The binder covers a largely helical surface of a bacterial HTH hxlR-type domain-containing protein, where nonpolar side chains lie among polar ones. It is a nanobody, numbered sequentially along its chain rather than by an antibody scheme. Every structure and change in binding described here is computed, not measured.

The target sequence is: MKDFFFVCPVETTLNLIGNKWKFLIIRDLLQGTKRFGELKKSIGASKNQSISQNVLTQNLRELEEAKLITRKVYAEVPPRVEYSLTPLGFTLQSVLTSLESWGRSYQNL

The starting nanobody is: QVQLVESGGGLVQAGGSLRLSCAASGSISSIAVMGWYRQAPGKERELVAAINIRDGSTYYADSVKGRFTISRDNAKNTVYLQMNSLKPEDTAVYYCAAIPRGILNTYWGQGTQVTVSS

Predicted complex (target, then binder):
Amino acid sequence: MKDFFFVCPVETTLNLIGNKWKFLIIRDLLQGTKRFGELKKSIGASKNQSISQNVLTQNLRELEEAKLITRKVYAEVPPRVEYSLTPLGFTLQSVLTSLESWGRSYQNL
Amino acid sequence: QVQLVESGGGLVQAGGSLRLSCAASGSISSIAVMGWYRQAPGKERELVAAINIRDGSTYYADSVKGRFTISRDNAKNTVYLQMNSLKPEDTAVYYCAAIPRGILNTYWGQGTQVTVSS
């Protein structure tokens, strides 16, 4: 008999995007397609700390495995690598908007 | 700013088909993804299918894979949901959604009722 373990839907979301780097990557890709260096720069600048190349690479890989982003390599000289949200990844916009709204309300207490 | 008009809902017997349409108008150049959600009585709204307007890539919920097809007609700014092999559990209000780039609110249609009788 196949066991069905129903993970709480909130926990599913947190497992997918529940660290700040994934959250920031999704935020920035909601603006449009980005190259690795563009992501590294935009994420790092807002925190006064740079995300390491290894940490960014790992988070991008995990998001790709979750089918939330795609990685495309264009045959140019030099090669161009781009990251974009999938249609599923774009639907996380409402999640990010809700988190922002609640957080702003909390800050105003 | 973006208006979404849904059509094509109705009553259909199990095993039947319906085609939903969602026409977008207004400030549509910023829309990156359009899709369909559904909400059955007493249940939460769930994503059914979505399509990237520019590159045509799609997403389908597992419950509808192989039965539903999302498509687009960019000339008419319209997306379609072809629903085949309908089951009573597909009964819901179906909502069109349009997701703009950036941290902005998703636009929603008014919803169209789909009822699948046994």
């Amino acid at each position: 008999m196949k066991d069905f373990f129903f993970v709480c839907p909130v926990e599913t979301t947190l497992n997918l995007i529940g660290n700040k780097w994934k959250f920031l990557i999704i935020r920035d890709l909601l603006q449009g397609t980005k190259r690795f260096g563009e992501l590294k720069k935009s994420i790092g600048a807002s925190k006064n700390q740079s995300i390491s190349q290894n940490v960014l690479t790992q988070n991008l890989r995990e998001l790709e495995e979750a089918k939330l982003i795609t990685r495309k390599v264009y045959a140019e000289v030099p090669p161009r690598v781009e990251y974009s949200l999938t249609p599923l990844g774009f639907t996380l916009q409402s999640v990010l908007t809700s988190l922002e709204s609640w957080g702003r309300s909390y800050q105003n207490l | 700013q973006v208006q979404l008009v849904e059509s094509g809902g109705g009553l259909v017997q199990a095993g039947g088909s319906l085609r939903l349409s969602c026409a977008a108008s207004g400030s549509i150049s910023s829309i990156a993804v359009m899709g369909w959600y559904r909400q059955a009585p007493g249940k939460e709204r769930e994503l059914v299918a979505a399509i990237n307007i520019r590159d045509g890539s799609t997403y389908y919920a597992d419950s509808v894979k192989g039965r539903f097809t999302i498509s687009r007609d960019n000339a008419k700014n319209t997306v379609y949901l072809q629903m085949n092999s309908l089951k009573p559990e597909d009964t819901a209000v179906y909502y069109c959604a349009a997701i703009p780039r950036g941290i902005l609110n998703t636009y929603w249609g008014q919803g169209t009722q789909v009822t699948v009788s046994s």

Each step mutates the parent sequence, meaning the best design so far. Mutations always belong to the binder.

In CDR3, G102 hydrogen-bonds through its backbone to target L30 and Q93, while N105 grazes target Q93 and T97. How does G102K/N105T compare with the parent sequence? It is predicted to perform far worse. No reliable pose emerges, so neither new side chain can be placed or blamed individually.

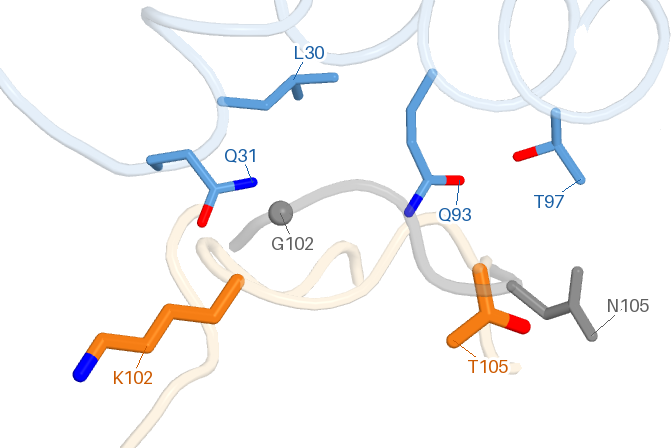
G102K/N105T near target L30, Q31, Q93 and T97, with old side chains gray, new ones orange and target residues blue. The close-ups each come from a single predicted structure, whose polar contacts are dashed; the text follows the consensus of the predictions, so the two can differ.

Y59 in CDR2 rests on target L88, and R101 in CDR3 brushes target L30, Q31 and Q93. Should Y59F/R101Y be avoided? No, it improves predicted binding and becomes the parent sequence. F59 keeps the L88 contact, while Y101 settles against target G32 and F90. A ring may suit this patch better than a charged chain, though the mutations are not separated here.

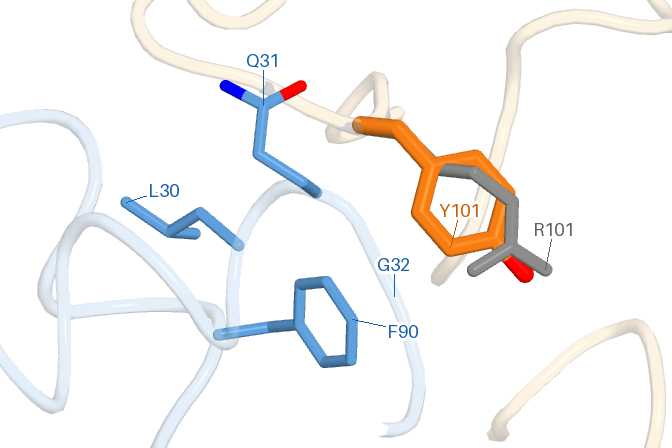
R101Y with target L30, Q31, G32 and F90.

L104 in CDR3 makes a backbone hydrogen bond to target T97. Could L104G weaken the interaction? That is unlikely: it should strengthen it, and it is carried forward. The bond survives, although binder I103 leaves target R27. The leucine side chain seems dispensable, and glycine may let the loop sit more comfortably.

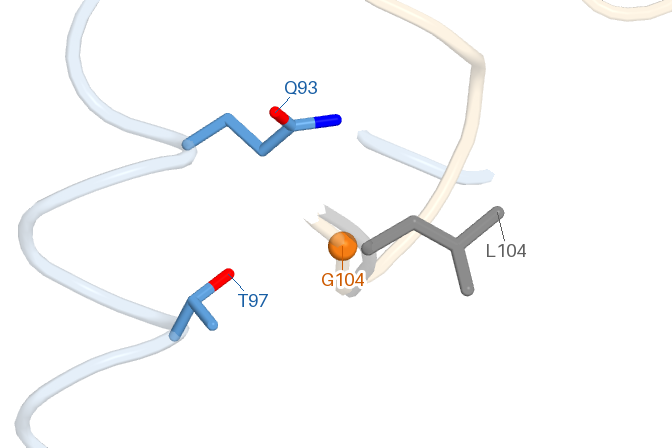
L104G with target Q93 and T97.

I103 in CDR3 now lies against target L96 and T97. Would you expect I103R to leave binding intact or change it? The prediction is a large change for the worse. Arginine forms a salt bridge with target E100 but approaches the positively charged target R27. Repulsion and lost nonpolar packing probably outweigh the new bond.

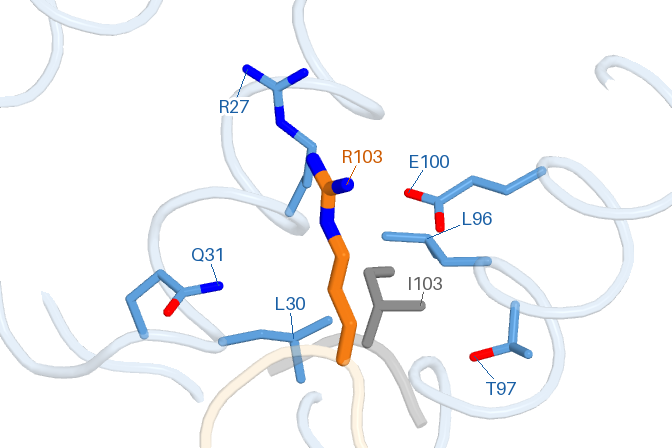
I103R with target R27, L30, Q31, L96, T97 and E100.

F59 touches target L88, and G102 bonds to target L30 and Q93. Is F59Y/G102K affinity-enhancing, affinity-reducing or neutral? It is predicted to reduce affinity sharply. Y59 still meets L88, but K102 loses the L30 bond and binder P100 loses its bond to Q93. Gains elsewhere do not compensate. Lysine may distort the loop, though it is not tested alone.

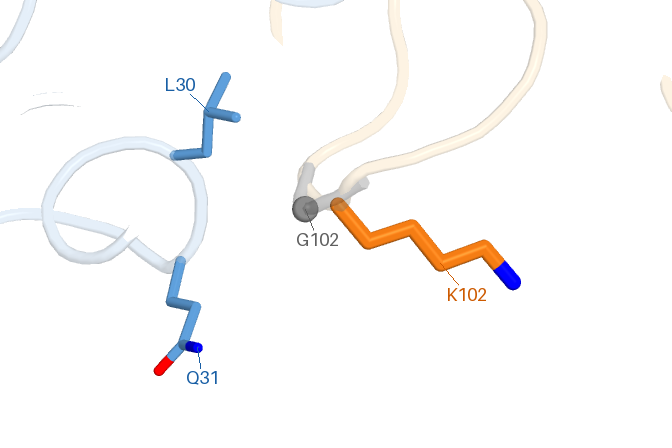
G102K with target L30 and Q31.

A50 in CDR2 only skims target P87. How does A50S measure up? It probably falls far short of the parent sequence. Serine makes faint contact with target P87 and L88, which hardly explains the loss. One possibility is that its hydroxyl is partly buried without a partner.

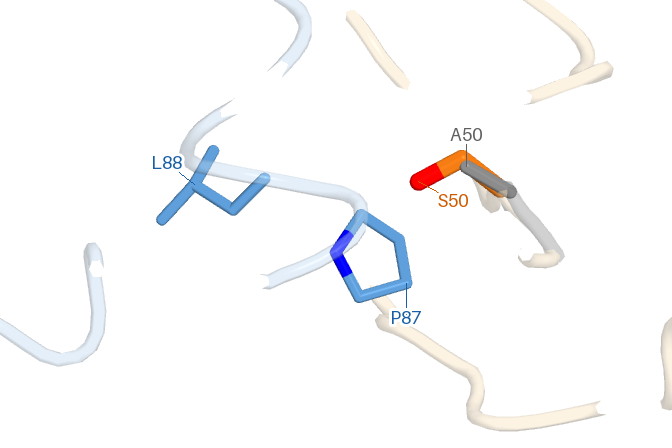
A50S with target P87 and L88.

In CDR3, the backbones of P100 and G104 bond to target Q93 and T97, respectively. Is P100K/G104L something to avoid? Yes, predicted binding drops steeply. K100 finds no lasting contact, and L104 merely brushes the target. Binder G102 also loses its Q93 bond, and I103 leaves target L96 and T97. Despite new Q93 bonds from binder N105 and T106, the loop appears unseated.

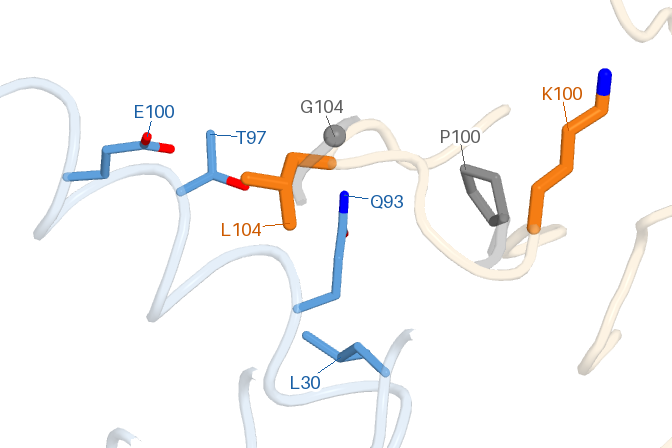
P100K/G104L with target L30, Q93, T97 and E100.

Y101 leans on target G32 and F90. Could Y101S weaken the interaction? Yes, it likely weakens it greatly. Serine only grazes target L30, F90 and Q93. This lone mutation suggests that the broad ring supplies packing that a small polar side chain cannot.

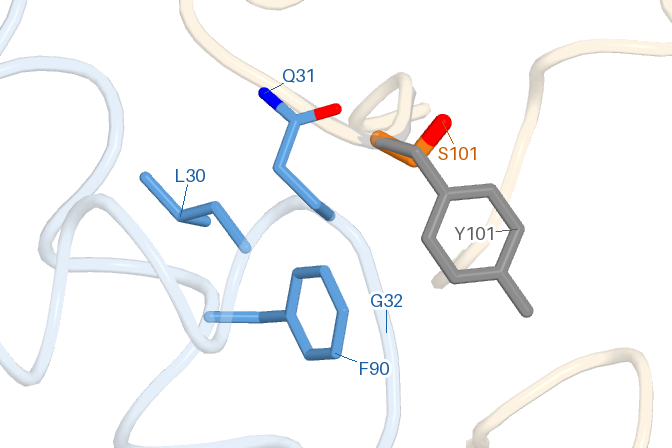
Y101S with target L30, Q31, G32 and F90.

N52 in CDR2 lightly touches target P87 and F90, while P100 bonds to target Q93. Should N52P/P100S preserve binding or alter it? It is expected to alter it for the worse. P52 packs against target P87 and S100 keeps the bond, so the contacts offer no explanation. Moving proline in and out may disturb either loop's shape.

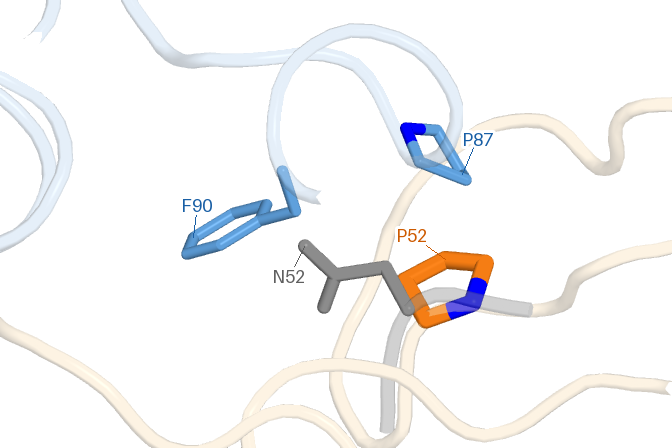
N52P with target P87 and F90.

S57 in CDR2 sits against target P87. Would you class S57M as enhancing, reducing or neutral? It strongly reduces predicted affinity. Methionine keeps P87 and reaches target T70 and T86, but binder I103 slips off target L96. Extra bulk here may shift the binder at the expense of CDR3.

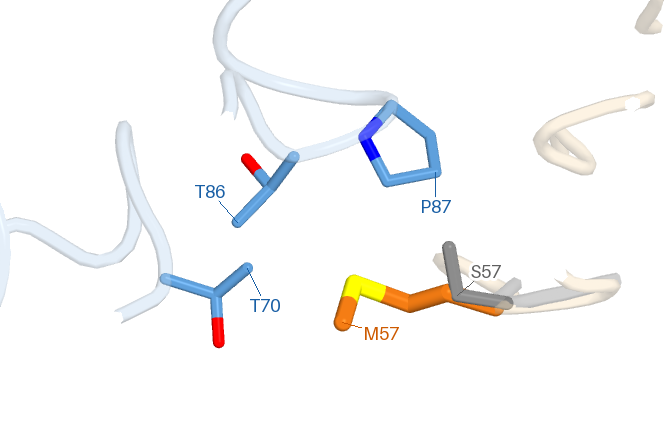
S57M with target T70, T86 and P87.

F59 contacts target L88, and G104 bonds to target T97. How does restoring the original residues with F59Y/G104L compare? It probably underperforms the parent sequence. Y59 holds L88, while L104 only brushes target Q93 and T97, without the bond it made originally. This fits the earlier gain from glycine, although tyrosine may share the cost.

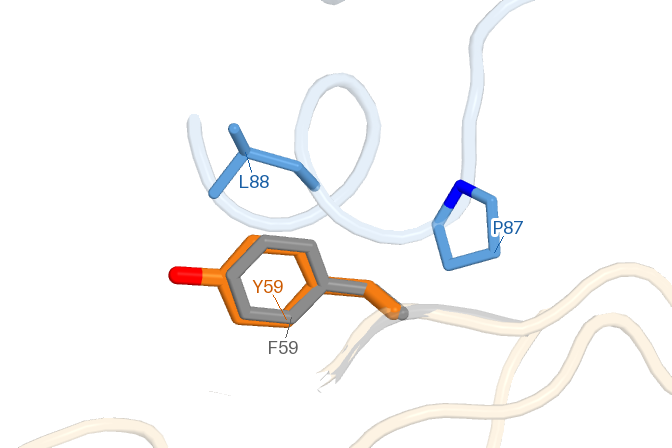
F59Y with target P87 and L88.

A32 in CDR1 meets target F90, and S57 meets target P87. Should you steer clear of A32V/S57V? Yes, modelled binding falls a long way. Both valines keep those partners, and binder T106 gains bonds to target Q93, but I103 loses target T97. As with S57M, added bulk may displace CDR3, though either valine could be responsible.

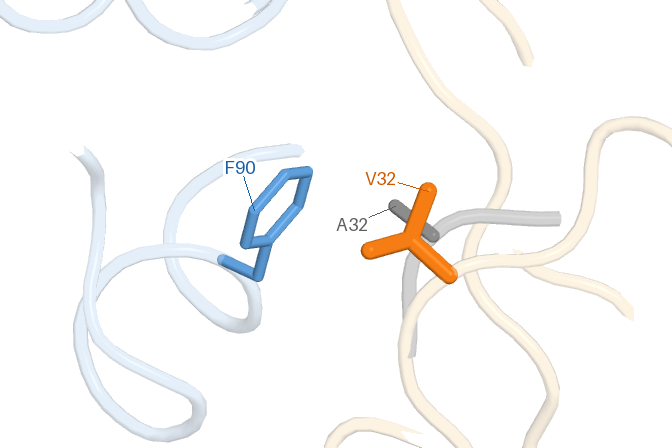
A32V with target F90.

Y101 covers target G32 and F90, while T106 in CDR3 just reaches target Q93. Might Y101L/T106H weaken the interaction? Yes, it likely does. Leucine retains F90 but gives up G32, and histidine packs against target T91 and Q93. The result is consistent with a preference for tyrosine at 101, without clearing histidine.

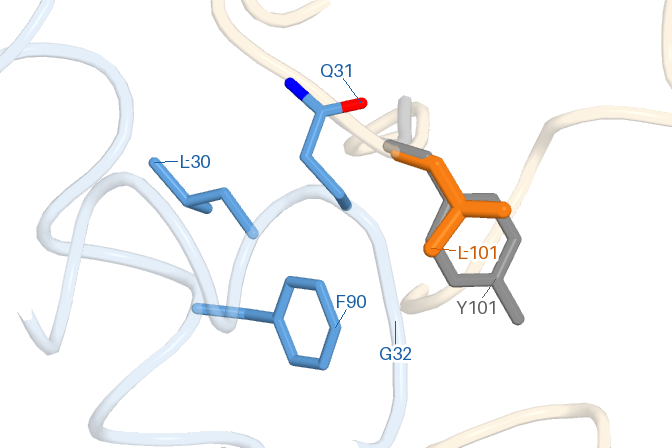
Y101L with target L30, Q31, G32 and F90.

N52 skims target P87 and F90, and I99 in CDR3 lies across target F90, T91 and Q93. Do you expect N52D/I99Y to leave binding as it is? Predicted binding changes for the better, making this the parent sequence. D52 only grazes P87, Y99 keeps isoleucine's partners, and binder Y101 leaves F90. The larger ring may fill this patch better, but aspartate could also contribute.

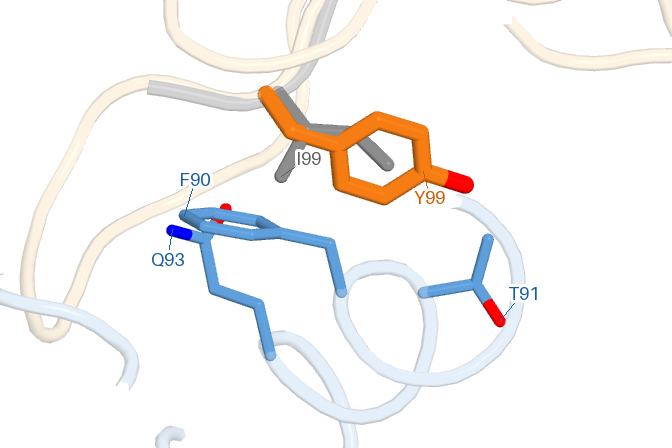
I99Y with target F90, T91 and Q93.

G102 still bonds to target L30 and Q93. Does G102V raise affinity, lower it or do neither? It is predicted to lower it greatly. The L30 bond disappears and binder I103 leaves target L96, even as Y101 regains target F90. Along with the lysine variants, this suggests that the loop needs glycine's small size or backbone freedom to reach L30.

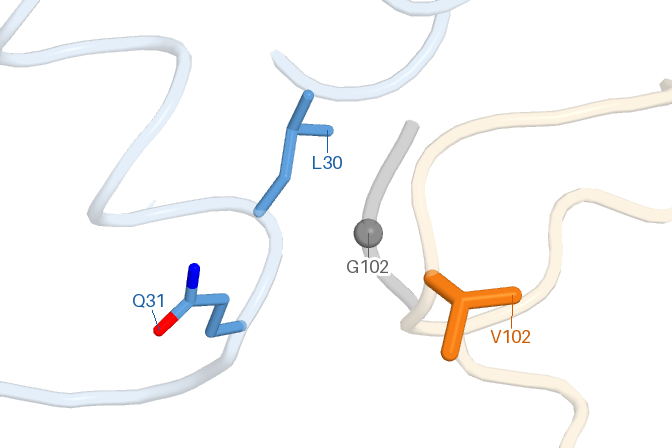
G102V with target L30 and Q31.

Y99 spans target F90, T91 and Q93, and P100 bonds to Q93. How does Y99Q/P100K fare against the parent sequence? It probably does far worse, and no dependable binding arrangement is found. Losing aromatic packing, proline's rigidity or both could be the cause.

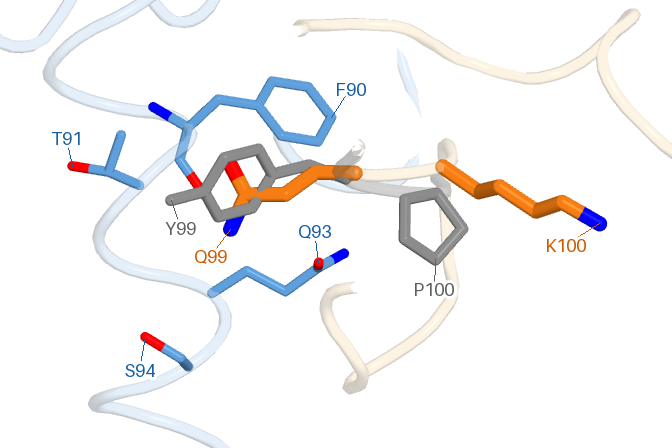
Y99Q/P100K with target F90, T91, Q93 and S94.

A50 grazes target P87, while I103 rests on target L96 and T97. Should A50L/I103L be avoided? Not necessarily; it is predicted to be about neutral, and the parent sequence stays. L50 packs against target P87 and T91, while L103 keeps L96 and trades T97 for target E100. Both sites may tolerate leucine, or a gain may offset a loss.

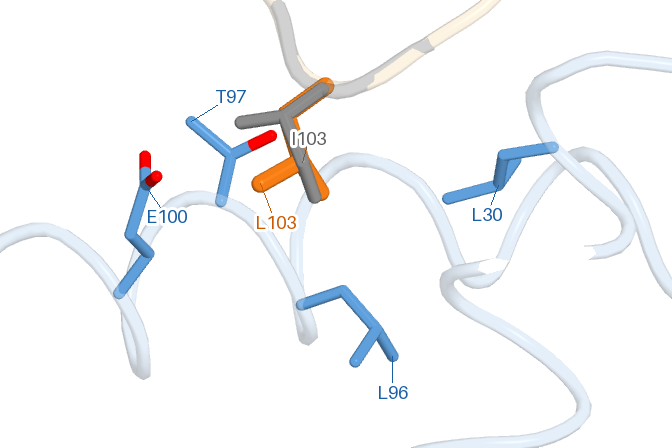
I103L with target L30, L96, T97 and E100.

The best design overall carries N52D/Y59F/I99Y/R101Y/L104G and is predicted to bind far better than the starting nanobody.

Its sequence is: QVQLVESGGGLVQAGGSLRLSCAASGSISSIAVMGWYRQAPGKERELVAAIDIRDGSTFYADSVKGRFTISRDNAKNTVYLQMNSLKPEDTAVYYCAAYPYGIGNTYWGQGTQVTVSS

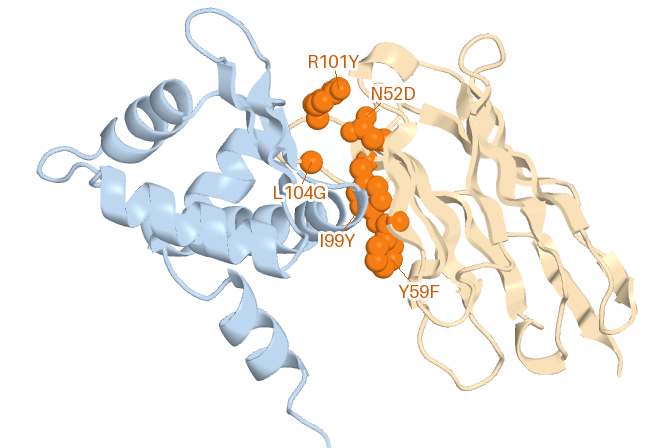
The whole final complex, with the target pale blue, the binder pale orange and side chains that differ from the start as orange spheres.

For this target, the predictions favor a CDR3 that combines aromatic packing with backbone hydrogen bonds. Binder Y99 covers target F90, T91 and Q93, and Y101 rests on target G32. The backbones of binder P100, G102 and G104 hold target Q93, L30 and T97, with glycine preferred at 102 and 104. Every variant that replaces the proline does worse, though always alongside another mutation. Binder position 103 suits a nonpolar side chain against target L96.

Outside CDR3, the predictions favor keeping binder A32 and V33 against target F90, an aromatic residue at 59 against target L88, and a small residue at 57. They argue against serine at 50 or 101, arginine at 103, and added bulk that gains local contacts while loosening the hold of CDR3.